Mutational study of a nanobody designed against chalcone synthase

The target was chalcone synthase from Rhynchospora pubera, possibly a single domain of it.

Target sequence: MYLKPSVPIHIKNNIRKSLSKAFTPLGITDWNSLFWIVHPGGKKILDELLNELKLDKEKLLATRRVLAEYGNIGSGSVIFVMDEMRKRSKGKATTGEGAQFGVLLGFGPGLTIETTVLRAIAIPN

Starting nanobody, numbered sequentially along the chain: QVQLQESGGGLVQAGDSLRLSCAASGRTFSINSMGWFRQAPGKEREFVAGIDWSDGGTHYADFVKGRFTISRDNVKNTVYLQMNSLKPEDTAVYYCAALVLVPRGTIIDIGLYWGQGTQVTVSS

Folding the sequences together gives this model.
Amino acid sequence: MYLKPSVPIHIKNNIRKSLSKAFTPLGITDWNSLFWIVHPGGKKILDELLNELKLDKEKLLATRRVLAEYGNIGSGSVIFVMDEMRKRSKGKATTGEGAQFGVLLGFGPGLTIETTVLRAIAIPN
Amino acid sequence: QVQLQESGGGLVQAGDSLRLSCAASGRTFSINSMGWFRQAPGKEREFVAGIDWSDGGTHYADFVKGRFTISRDNVKNTVYLQMNSLKPEDTAVYYCAALVLVPRGTIIDIGLYWGQGTQVTVSS
């Protein structure tokens, strides 16, 4: 599935509100305290997220690695981001690269943004 | 929580076929997707094939080139990998992986689980 060119603009206008709605009940306002999974994660989408939210570059590295190695592989890409995140979580407190909570951002046809609050299950080594 | 058990590996000749199976078991889990990865000696574990549990959508690494087919049985919580036209380069330990989601109100617990692996060896 290819995202329309207007998705980065839609992100710019709407992403902060979507995140606040999902995370304010948890008292979370620092987006860099989360682990991040973005699906699908085209380069422009990831760049816009970094810029709009002031994310540290490492927050999207797992997603970028999957995009670079596998391209746009559709709705199933979350398992691949989780595999890369597992590698990046070695030696850290959680399977979320050291963060307890994370976010899954989904982007679909019709400019939909789905924001899902995640909690990393404790790592078995 | 979730345990994955692979089966079906073995030693075969180049050009042969093998069918791998992986059954998921345990208490209180929902599978989001399952997949197969492989690891040859001295290499990093790499993606082979994946399947979305809800709609059956499939994904393959480029090196598969139509030789492998992933499928599922929702009732048995089992994923299969049909491997045709095997090459010596396919020699690896094949690992089953499952992405598990557990809804907890507005939060979803997420975990990636792995099997112990099954050896596939393709002789020339």

All structures and changes in binding described here were predicted by computation, and none was measured.

The first mutant was p.Ser33Gln/p.Ile107Val. The binder's Ser33, in CDR1, grazed target Ile79, while Ile107, in CDR3, rested against target Leu26 and Val117. Predicted binding was greatly reduced. No reliable complex emerged, so crowding by glutamine could not be distinguished from a loss of packing with the shorter valine.

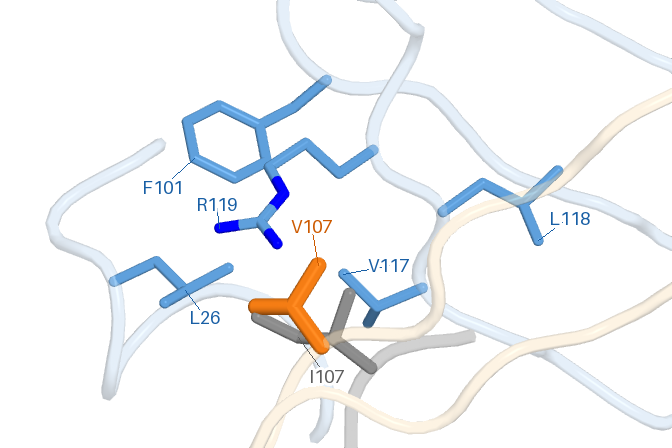
The p.Ile107Val site near Leu26, Phe101 and Val117, with the old side chain gray, the new one orange and target residues blue. These views use one predicted model apiece and draw its polar contacts as dashes; the text follows the consensus of the predictions, so the two can differ.

In p.His59Phe, the residue replaced was a CDR2 histidine lying against target Ile73. Predicted binding improved, and this became the best design so far. Phenylalanine kept that contact and also reached target Gly76, although the binder's Ile110 lost its backbone hydrogen bond to target Ile121. A nonpolar ring probably suited this patch better than a polar one.

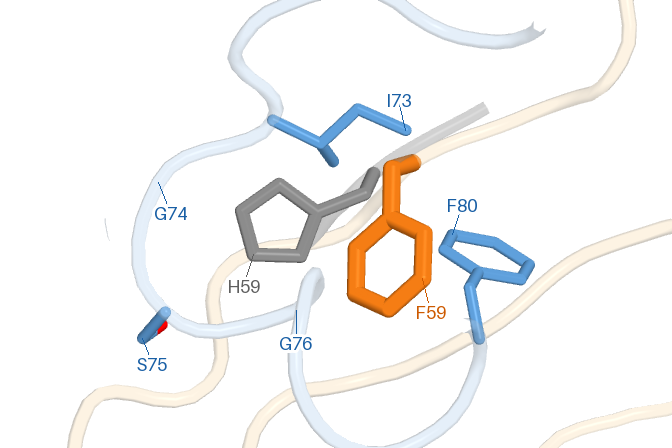
The p.His59Phe site beside target Ile73, Gly76 and Phe80.

Mutant p.Gly35Lys/p.Leu112Val altered a CDR1 glycine at the edge of target Ile79 and a CDR3 leucine seated on the target helix bearing Ile79, Met82 and Asp83. The pair was expected to hurt binding severely. The complex could not be modelled with confidence. Lysine may have lacked room, or valine may have been too short to cover the helix.

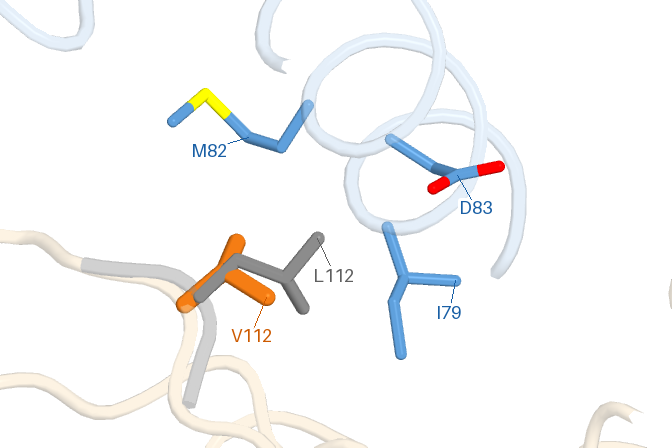
The p.Leu112Val site with target Ile79, Met82 and Asp83.

In p.Ser33Leu/p.Leu99Gln, the serine near target Ile79 was changed together with CDR3 Leu99, which contacted target Val78, Ile79 and Met82. Predicted binding fell sharply. There was no dependable structure to inspect, but a polar amide would plausibly fit poorly among these hydrophobic residues, and the added bulk at position 33 may have contributed.

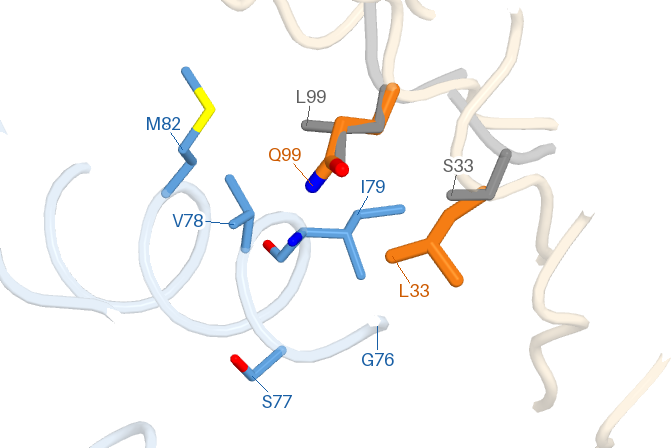
The p.Ser33Leu/p.Leu99Gln sites around target Val78, Ile79 and Met82.

Mutant p.Met34Tyr/p.Ile107Phe introduced aromatic rings in CDR1 and CDR3. Met34 had only brushed target Ile79, whereas Ile107 now lay among target Leu26, Phe101, Val117 and Arg119. A large reduction in binding was predicted. The model gave no trustworthy placement. Phenylalanine may have overfilled its site, or tyrosine may have disturbed the nanobody core, into which residue 34 usually points.

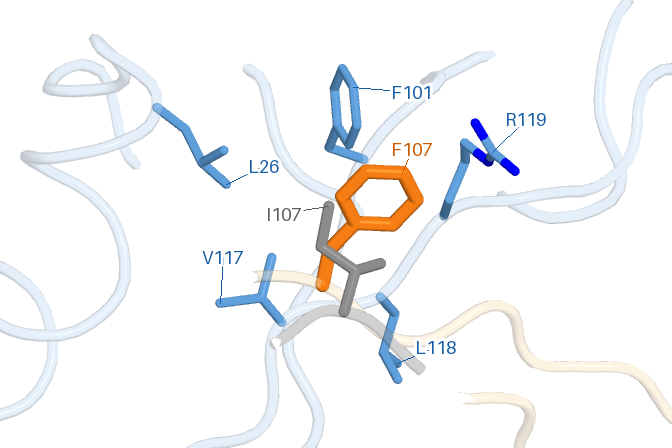
The p.Ile107Phe site among target Leu26, Phe101, Val117 and Arg119.

Next came p.Phe59Leu/p.Ile108Asn. Phe59 touched target Ile73 and Gly76, while CDR3 Ile108 leaned on the target strand at Thr116 and Leu118 and paired its backbone with Val117 and Arg119. This combination was expected to help, and both mutations were carried forward. Leu59 settled against target Tyr70, Gly76 and Ser77. Asn108 gave up the side-chain packing but preserved the pairing and added a hydrogen bond to the Val117 backbone. In CDR2, Asp55 took over from Asp52 in hydrogen bonding to target Ser75, and the binder's Arg45 no longer lay close to the like-charged target Arg86. Either mutation could have accounted for the gain.

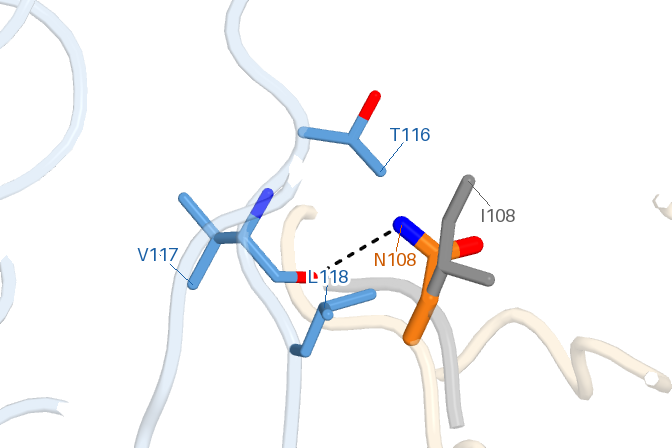
The p.Ile108Asn site along target Thr116, Val117 and Leu118.

In p.Ser33Val/p.Asp52Ile, branched hydrophobic residues replaced a serine skirting target Val78 and Ile79 and an aspartate resting on target Ser75. Predicted binding was much reduced. No convincing complex formed in the model. Isoleucine may have been ill suited to the serine hydroxyl, but this was also another unfavorable mutant with a larger residue at position 33.

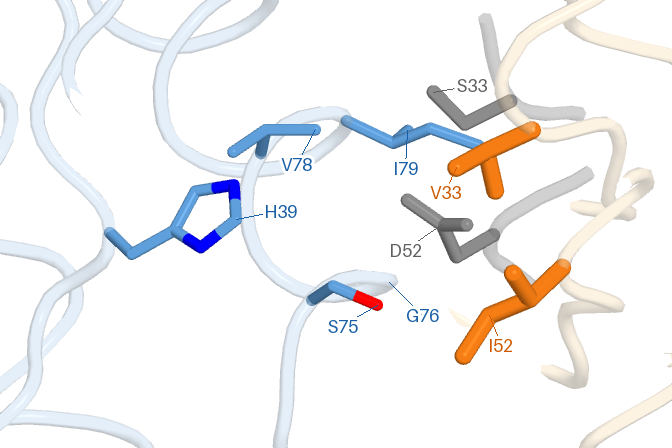
The p.Ser33Val/p.Asp52Ile sites near target Ser75, Val78 and Ile79.

The single mutation p.Asp52Asn removed the charge from the same residue beside target Ser75. Predicted binding was essentially unchanged, and Asp52 was retained. Asparagine made the same contact, and the binder's Ser33 drew closer to target Ile79. The negative charge therefore seemed dispensable when shape and polarity were preserved.

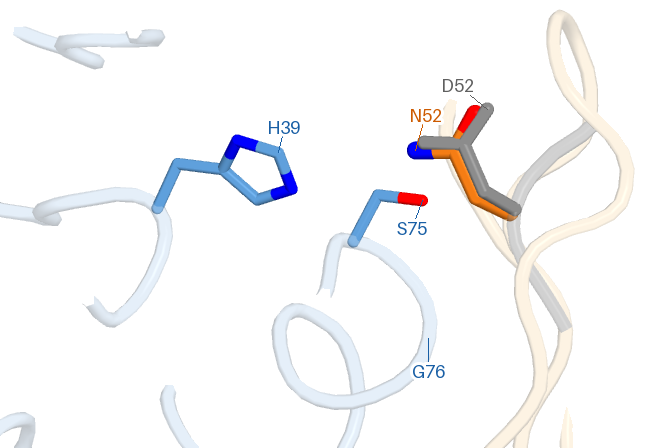
The p.Asp52Asn site with target His39, Ser75 and Gly76.

Mutant p.Leu59Lys/p.Leu112Met replaced one leucine on target Tyr70, Gly76 and Ser77 and another on target Ile79, Met82 and Asp83. Predicted binding was reduced. Methionine kept the same partners, whereas lysine left its patch to touch target Ile73 and hydrogen bond to the backbone of Asn72. The charged residue at position 59 was thus the likelier cause, although it was not tested alone.

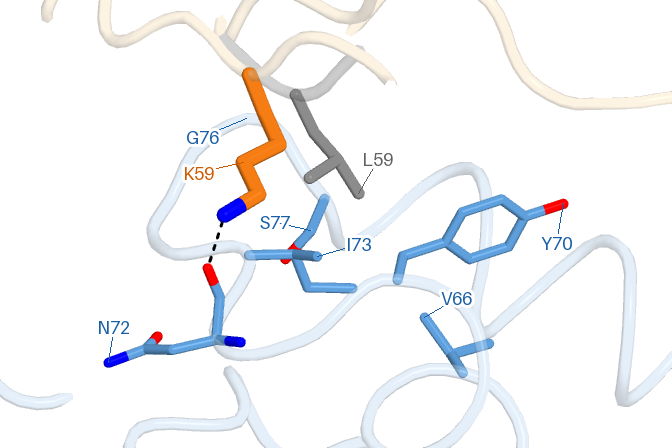
The p.Leu59Lys site near target Tyr70, Asn72, Ile73 and Gly76.

In p.Leu59Ala/p.Thr106Val, the leucine on target Tyr70, Gly76 and Ser77 was shortened, and a CDR3 threonine that just reached target Val117 was made nonpolar. Predicted binding was improved, giving a new best design so far. Ala59 stayed against Gly76 and Ser77, and Val106 lightly touched target Leu26 as well as Val117. The binder's Leu99 gained contact with target Ile79, while its Ala97 and Ile110 lost contact with Ile79 and Met82, respectively. A small residue may have let CDR2 sit more comfortably, and valine may have better matched its hydrophobic neighbors, but their contributions were not separated.

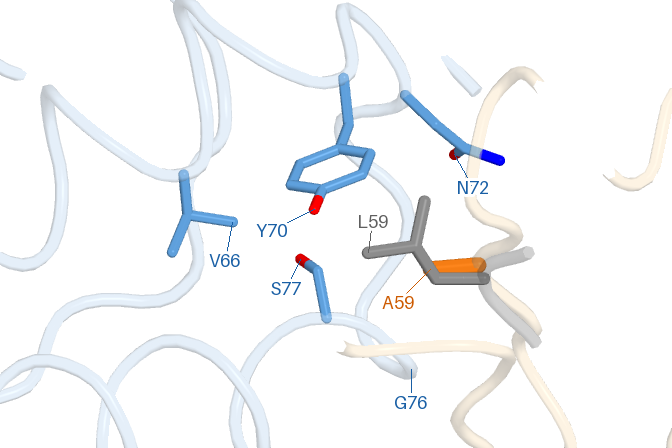
The p.Leu59Ala site beside target Tyr70, Gly76 and Ser77.

Mutant p.Ile51Tyr/p.Leu112His changed a CDR2 residue in marginal contact with target Gly76, along with the leucine spanning target Ile79, Met82 and Asp83. These mutations were expected to hurt binding. Tyr51 added no close contact, His112 packed only against Met82, and the binder's Gly57 lost its backbone hydrogen bond to Gly76. Poorer coverage of the helix and a shifted CDR2 were both plausible causes.

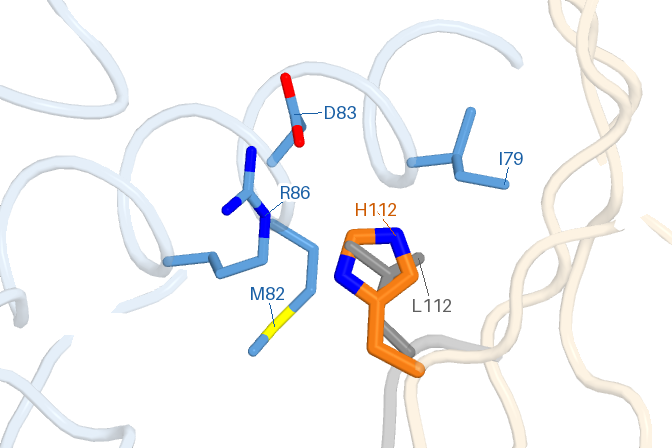
The p.Leu112His site with target Ile79, Met82, Asp83 and Arg86.

In p.Gly57Leu/p.Leu99Asn, the mutations fell on the glycine bonded to the backbone of target Gly76 and the leucine covering target Ile79 and Met82. Predicted binding dropped steeply. Leu57 lost the hydrogen bond and merely skimmed Ser75 and Gly76, while Asn99 retained only Met82. The binder's Arg45 also returned to the vicinity of target Arg86. The mutant appeared to have weakened both a backbone anchor and a hydrophobic one.

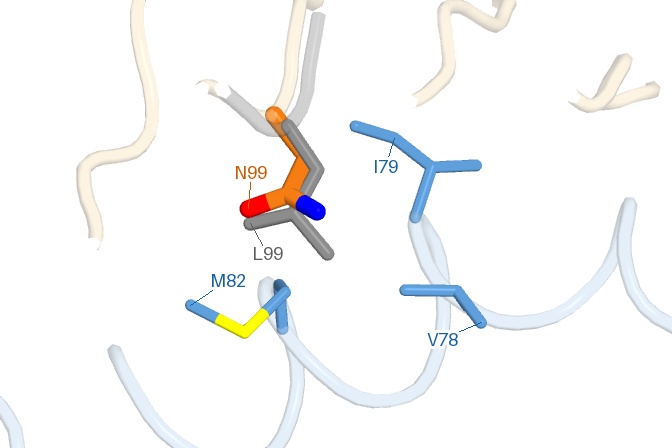
The p.Leu99Asn site facing target Val78, Ile79 and Met82.

Mutant p.Gly35Ser/p.Asp52Thr placed hydroxyl groups at the glycine bordering target Ile79 and the aspartate against target Ser75. The predicted result was a large reduction in binding. Thr52 formed a hydrogen bond to Ser75, and Ser35 lightly touched target Gly76 and Ile79. However, the Gly57 backbone bond disappeared, and framework Phe37 and Phe47 lost contact with target Asp83 and Tyr70, respectively. A side chain at position 35 or branching at position 52 may have displaced the nanobody, at a cost the new bond could not repay.

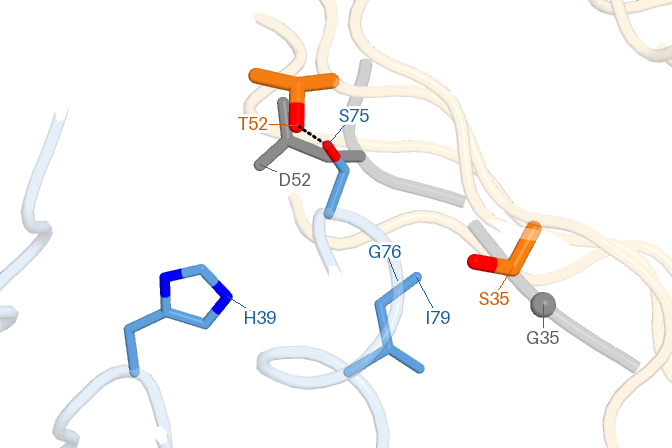
The p.Gly35Ser/p.Asp52Thr sites near target Ser75, Gly76 and Ile79.

The mutation p.Ala59His restored the original residue where alanine touched target Gly76 and Ser77. Predicted binding was reduced. Histidine kept these contacts and added target Tyr70, but Gly57 again lost its bond to Gly76. The larger, polar ring probably held CDR2 slightly out of place, so broader contact did not mean a better fit.

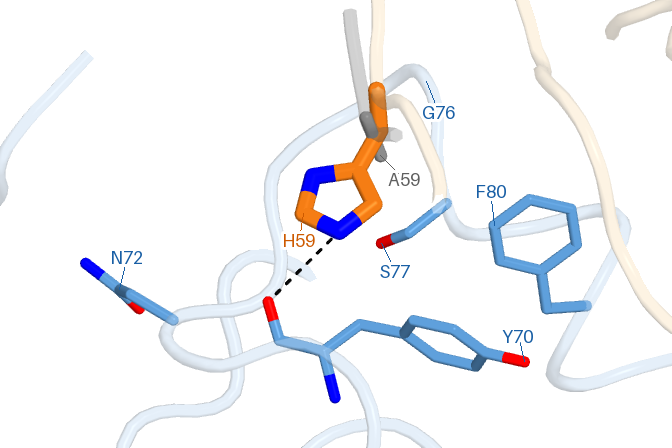
The p.Ala59His site among target Tyr70, Gly76, Ser77 and Phe80.

In p.Leu99Lys, a charged side chain replaced the leucine on target Ile79 and Met82. This was expected to hurt binding greatly. No credible complex was obtained, most likely because burying a charge on this hydrophobic surface was costly. Because the mutation stood alone, it implicated position 99 directly, in keeping with the mutants carrying glutamine or asparagine there.

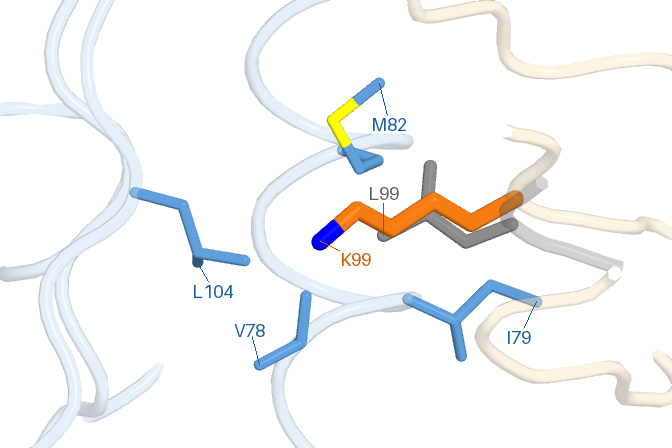
The p.Leu99Lys site with target Val78, Ile79, Met82 and Leu104.

The best design overall was p.His59Ala/p.Thr106Val/p.Ile108Asn relative to the start. Its predicted binding was greatly improved, and its interface was modelled with confidence.

Final sequence: QVQLQESGGGLVQAGDSLRLSCAASGRTFSINSMGWFRQAPGKEREFVAGIDWSDGGTAYADFVKGRFTISRDNVKNTVYLQMNSLKPEDTAVYYCAALVLVPRGVINDIGLYWGQGTQVTVSS

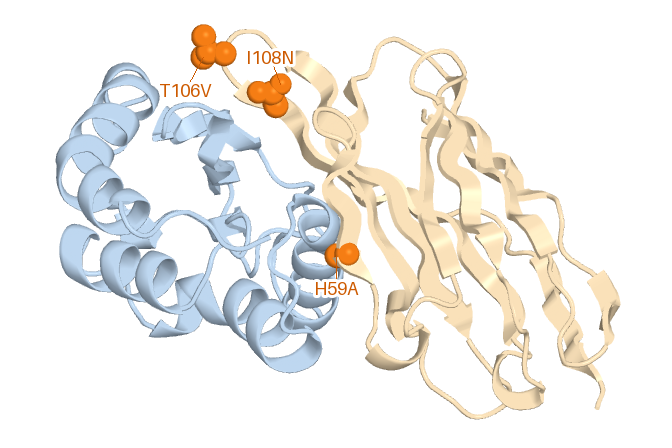
The whole final complex, with the target pale blue, the binder pale orange and side chains differing from the start as orange spheres.

Taken together, the predictions favored a binder that covered the target helix at Ile79, Met82 and Asp83 with leucines at positions 99 and 112, while framework Phe37, Phe47 and Trp114 lay across target Tyr70, Phe80 and Asp83. On the target strand, the preferred design paired the backbone of Asn108 and Ile110 with Val117 and Arg119, formed a salt bridge from Asp109 to Arg119, and set Ile107 against Leu26 and Phe101, with Val106 nearby. Around target Ser75 to Ser77, the predictions favored Asp or Asn at binder position 52, a hydrogen-bonding Asp55, glycine at 57 and a nonpolar residue at 59, with alanine in the best design.

The clearest changes to avoid were a charge at position 99 and histidine at 59. Evidence from double mutants alone also argued against polar residues at 99 and 112, lysine at 59, branching at 52, replacing Gly57 or Ile107, and enlarging residues 33 to 35. New contacts did not appear to compensate when the backbone hydrogen bond to target Gly76 was lost.